# A minibinder against a family 51 glycosyl transferase domain

A phenylalanine on the target sits between two helices of the binder, with leucines, isoleucines and a methionine nearby and arginines toward the edges of the site. The target is a glycosyl transferase family 51 domain-containing protein from Burkholderiaceae, and the binder has 68 residues. All structures and outcomes here come from prediction, not from measurement.

Target sequence: MQSRWVSYDKISNNLKRAVLVSEDDIFFQHSGVRVEDMQKAWQKNQQKTQASNKSKTALRGGSTITQQLAKNLFLSSEQNYLRKGQELIITGLLELMLSKQRLYEIYLNSVEWGEGIFGIGAASQHYYATSPAALDRNQAAALASALPAPKCFDKQQYCRRGSINYSARQEFILENMDRVALAPNPKK

Starting binder: MSKKERVELASRVYREIAEEQGIDSKEYKKMDRRNQRYLELLGDDDDDEDIVSLIFLIEILLYVLRKR

That phenylalanine is the target's F74. Binder helix 1 runs past it toward target L98 and R102, while helix 3 reaches from target S76 and R83 to M97. Mutations always refer to the binder, and each mutant is made from and compared with the working design, the best one so far.

## Helix 1 beside target R102 and L73

At a first look, E20S+S53A seems to hurt predicted binding badly. In the starting design, binder E20 rests against target L98 and forms a salt bridge with R102, while binder S53 only grazes F74. Serine cannot supply that charge, but the mutant has no reliable modeled placement, and neither mutation can be blamed alone.

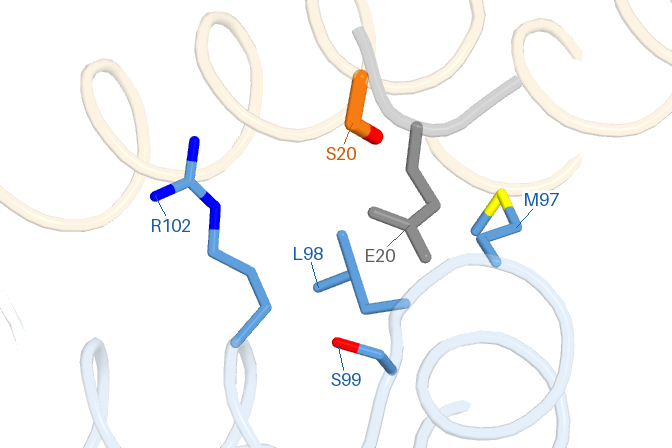
E20S beside target M97, L98, S99 and R102, with the old side chain in gray, the new one in orange and target residues in blue. In every panel, a dashed line is a polar contact in that particular model; the description keeps to bonds found in a majority of the models.

The model suggests that L9E+E20H greatly loosens binding, and it cannot place this mutant with confidence. Binder L9 normally lies against target Q2, L73 and S110. The pair puts a charge beside that target leucine and removes the acid facing R102, and either could be costly.

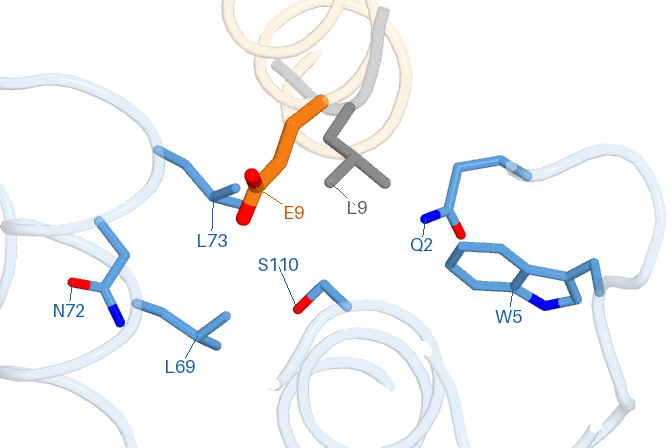
L9E, laid onto the earlier design's pose, near target W5, L73 and S110.

## The binder's loop and the F74 patch

The predicted affinity of D44K exceeds that of the working design. Neither side chain at this loop position keeps in touch with the target. Nearby, binder D46 gains a backbone hydrogen bond to target S76, so the benefit may be indirect. D44K is carried forward.

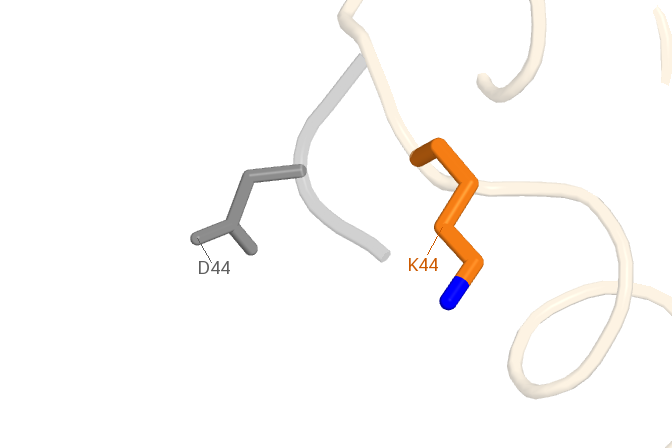
D44K, with no target residue close enough to be drawn.

Bearing L57V, the binder is expected to bind less strongly. This helix 3 leucine touches target I90 and L93, whereas the shorter valine reaches only L93. Binder A10, V13 and Y14 also lose F74, although helix 1 gains contacts near its start. The smaller side chain may change how both helices sit.

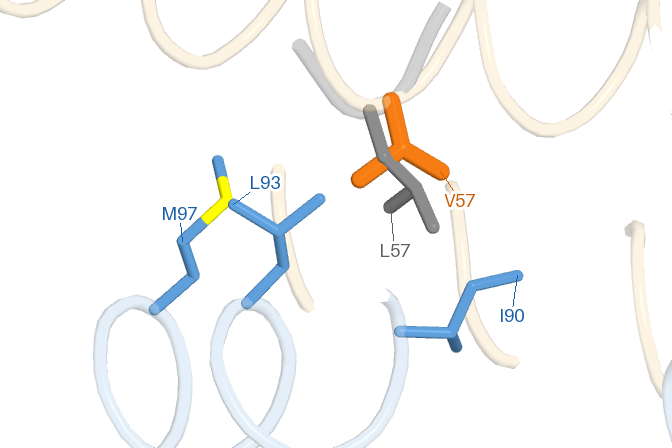
L57V facing target I90, L93 and M97.

E8K seems to weaken modeled binding. Neither residue at this helix 1 position has a lasting target contact, yet hydrogen bonds disappear from binder E20, D46 and D47 to target S99, S76 and S77, respectively. The contacts do not show why this charge reversal acts at a distance.

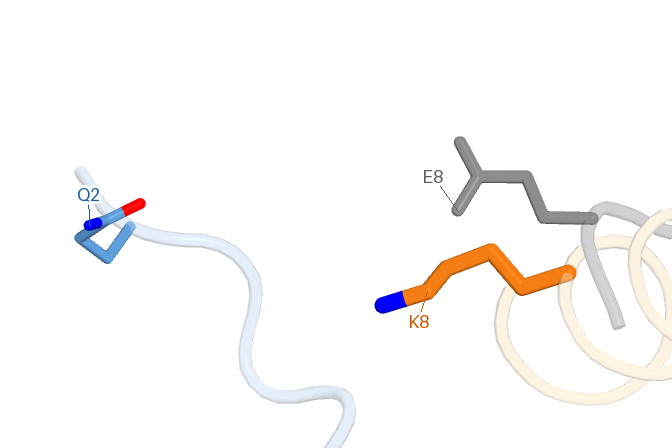
E8K near target Q2.

The modeled complex suggests that S53L loosens binding. Leucine settles against target F74, which serine only brushes. However, binder A10 loses F74, E20 loses its hydrogen bond to the target's S99 backbone, and L57 trades I90 for M97. A new hydrophobic contact need not repay the rearrangements around it.

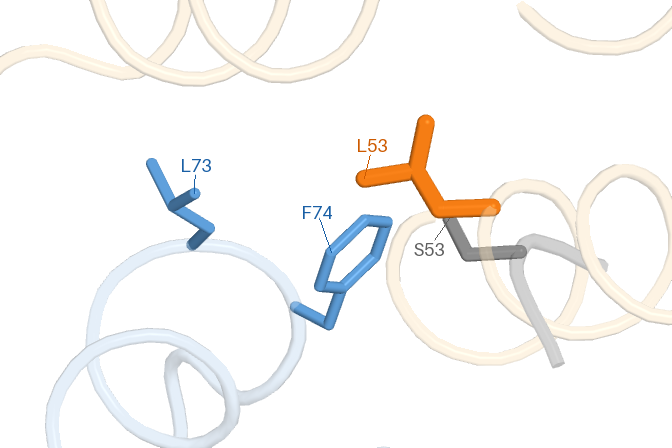
S53L beside target L73 and F74.

## Helix 3 along target F74 and M97

The computed affinity of S11F+S53L+L61Y+V64I is higher than the working design's. Binder Y61 keeps the leucine's contacts with target L93 and M97 and adds L96, while I64 reaches M97, which valine does not. Position 11 stays off the target, and L53 only skims F74.

Wider coverage of this nonpolar patch plausibly helps, even though binder E19 and E20 lose their salt bridges to R102. No single mutation can take the credit, and all four are kept.

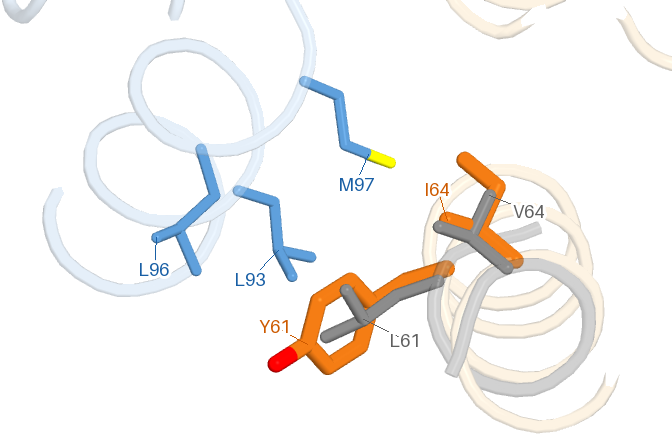
L61Y and V64I against target L93, L96 and M97.

With L53A, the binder is predicted to hold the target less strongly. Both side chains make only glancing contact with F74, but binder L54 loses target I90 and L57 loses L93, while E20 regains its salt bridge. Since introducing leucine alone is also unfavorable, the best size at 53 probably depends on its surroundings.

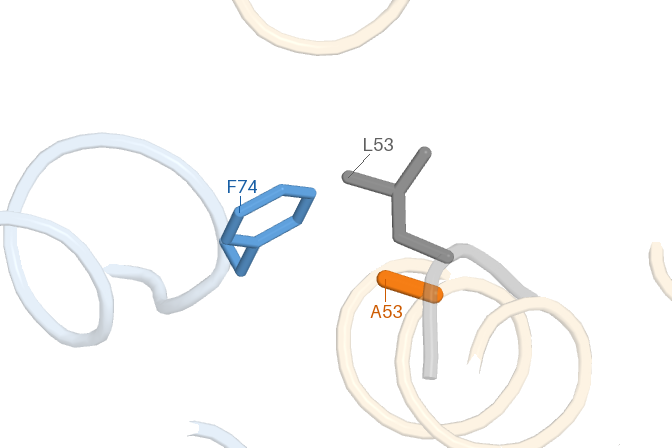
L53A beside target F74.

## The face toward target W5, L73 and R102

R6N+L9K+R12H+Y14A appears to damage predicted binding severely, leaving no trustworthy model of the complex. In the working design, binder R6 touches target N72 and L73, L9 touches L73, R12 lies against W5, and Y14 meets F74. So much of helix 1's binding face changes that the cause cannot be isolated.

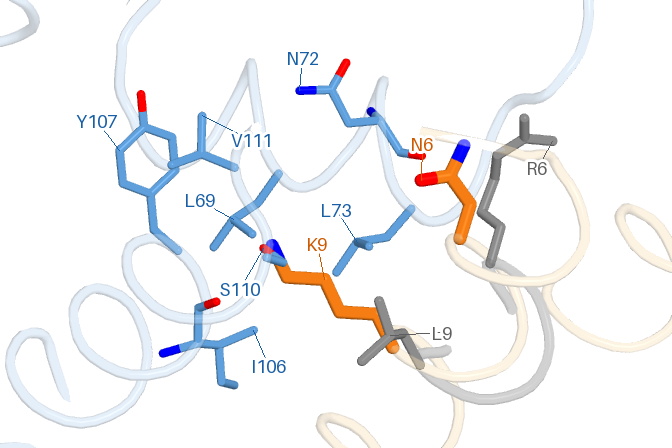
R6N and L9K, laid onto the earlier design's pose, near target N72, L73, I106 and S110.

The model indicates that E16F tightens binding. Binder E16 forms a salt bridge with target R102. Phenylalanine gives that up but stays against the arginine and also reaches W5 and I106. Meanwhile, binder E20 recovers its R102 salt bridge and hydrogen bonds to S99. The ring probably covers nonpolar surface while its neighbor supplies the charge. E16F joins the working design.

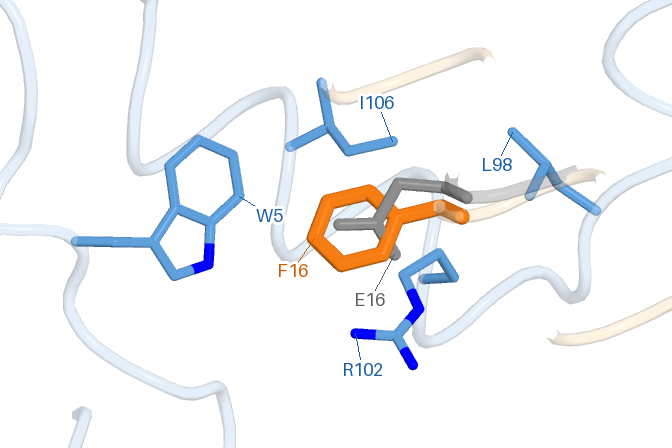
E16F among target W5, L98, R102 and I106.

The expected affinity of L9H+Q21F+L53R+L54N trails far behind the working design's, and its placement is uncertain. Binder L9 now touches target M1, W5, L73 and S110, while L53 meets F74 and L54 meets I90. All three leucines become polar or charged, and Q21's hydrogen bond to the M97 backbone is beyond a phenylalanine side chain. Any of these could contribute.

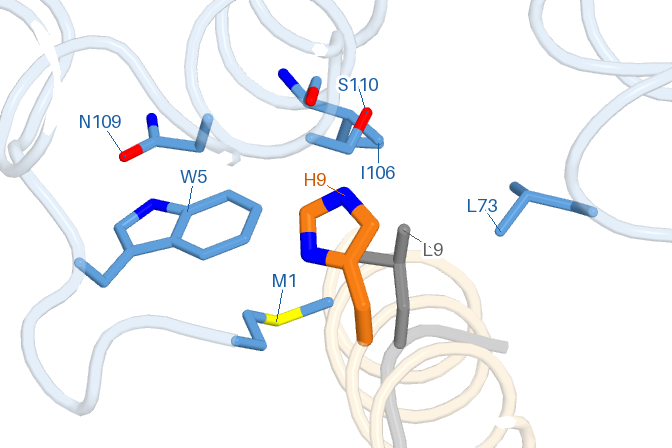
L9H, laid onto the earlier design's pose, near target M1, W5, L73 and S110.

Carrying F16Y+L57R, the binder is predicted to bind far less strongly. Tyrosine keeps the ring's contacts and adds hydrogen bonds to target W5 and E105. Arginine at 57 keeps F74 and gains I90, but loses L93 and M97 and brings its positive charge close to target R83. That repulsion, in a nonpolar setting, is the likelier culprit, although neither mutation is tested alone.

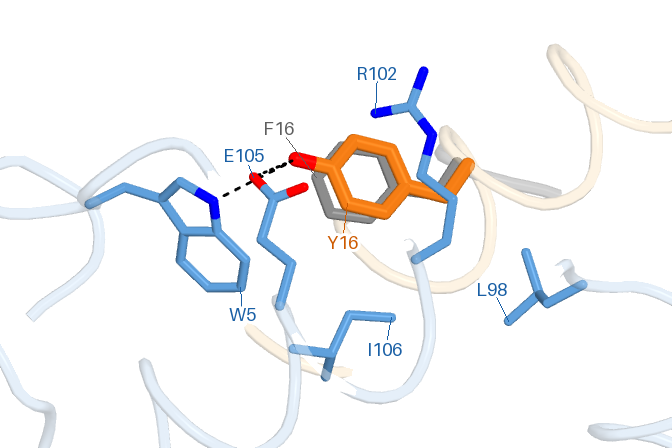
F16Y among target W5, R102, E105 and I106.

L9M+Q21N seems to help modeled binding. Methionine retains target W5, L73 and S110 while releasing the target's M1, and asparagine preserves the hydrogen bond to the M97 backbone. Binder A10 and V13 regain F74, and the binder's own M1 reaches S110. These conservative changes may seat helix 1 better, and they are kept together.

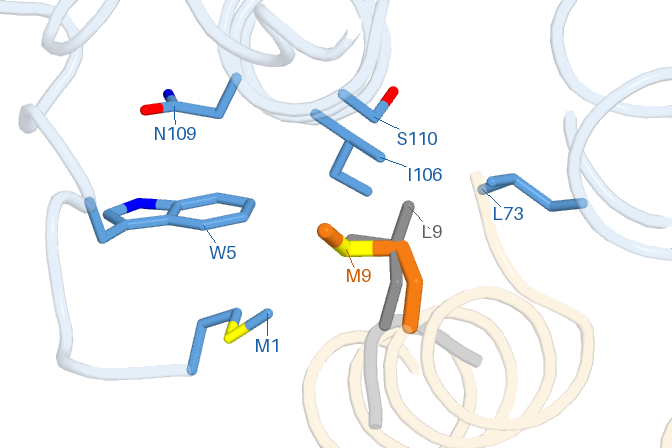
L9M near target M1, W5, L73 and S110.

The modeled complex suggests that R6K leaves binding about the same. Arginine touches target N72 and L73 and hydrogen bonds to the L73 backbone. Lysine keeps touching L73 and bonds to the L75 backbone instead. Either long, basic side chain appears adequate, and the working design retains R6.

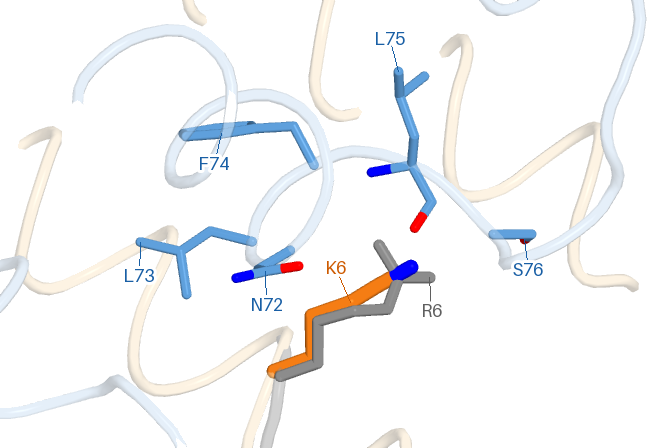
R6K beside target N72, L73, F74 and L75.

The predicted affinity of E20L falls far below the working design's, with no dependable binding arrangement. Binder E20 lies against target L98 and R102, bonds to the S99 backbone and pairs with R102's charge. Leucine can offer only nonpolar contact. This single mutation suggests that the carboxylate matters, which also fits the mutants containing E20S and E20H.

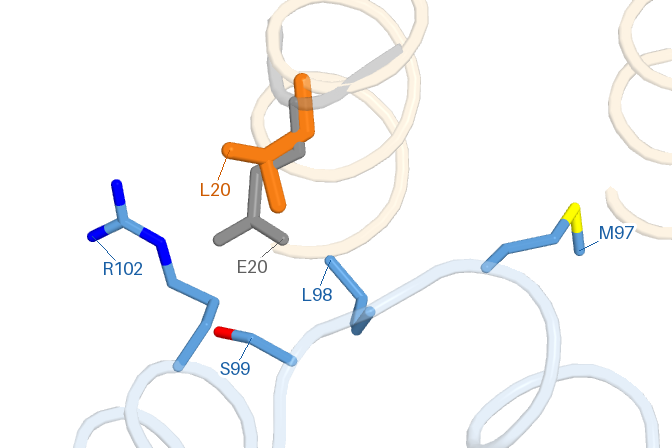
E20L, laid onto the earlier design's pose, near target M97, L98, S99 and R102.

Bearing M9K, the binder is expected to bind more weakly. Lysine keeps target L73 and S110 but loses W5, and farther away binder D47 and D50 lose their salt bridges to R83. A charged tip probably suits this spot poorly, consistent with the losses for combinations placing glutamate, lysine or histidine here.

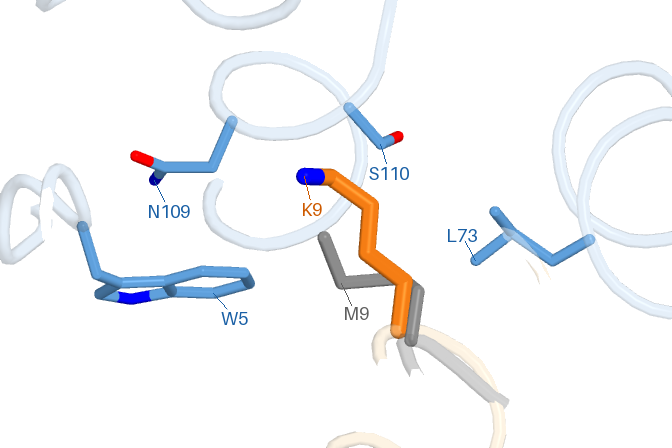
M9K near target W5, L73, N109 and S110.

## The whole interface

The best design overall carries L9M+S11F+E16F+Q21N+D44K+S53L+L61Y+V64I. It is predicted to bind far better than the starting design, with a confidently modeled interface.

Final binder: MSKKERVEMAFRVYRFIAEENGIDSKEYKKMDRRNQRYLELLGKDDDDEDIVLLIFLIEIYLYILRKR

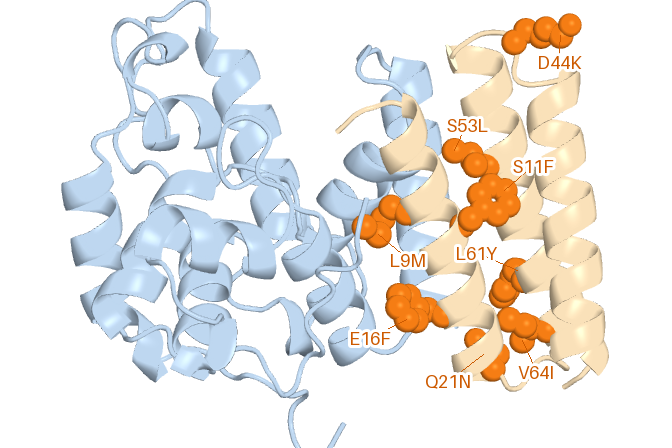
The final complex, with the target in pale blue, the binder in pale orange and side chains that differ from the start as orange spheres.

The predictions favor a broad hydrophobic face with polar anchors at its edges. On helix 1, that means methionine or leucine at 9 against target W5 and L73, and phenylalanine at 16 against W5, R102 and I106, with binder A10, V13 and Y14 around F74. Position 20 calls for glutamate facing S99 and R102. Position 6 accepts arginine or lysine, and an amide at 21 can bond to the M97 backbone.

On helix 3, the predictions favor leucine at 57 over target I90, L93 and M97. Y61 and I64 extend that coverage, though they are supported only as part of a combination, and leucine at 53 is preferred to alanine in that setting. Binder D47 and D50, never mutated, pair with target R83. The changes to avoid are replacing E20, putting a charge at 9, reversing the charge at 8, shortening 57 and, probably, placing a positive side chain there near R83.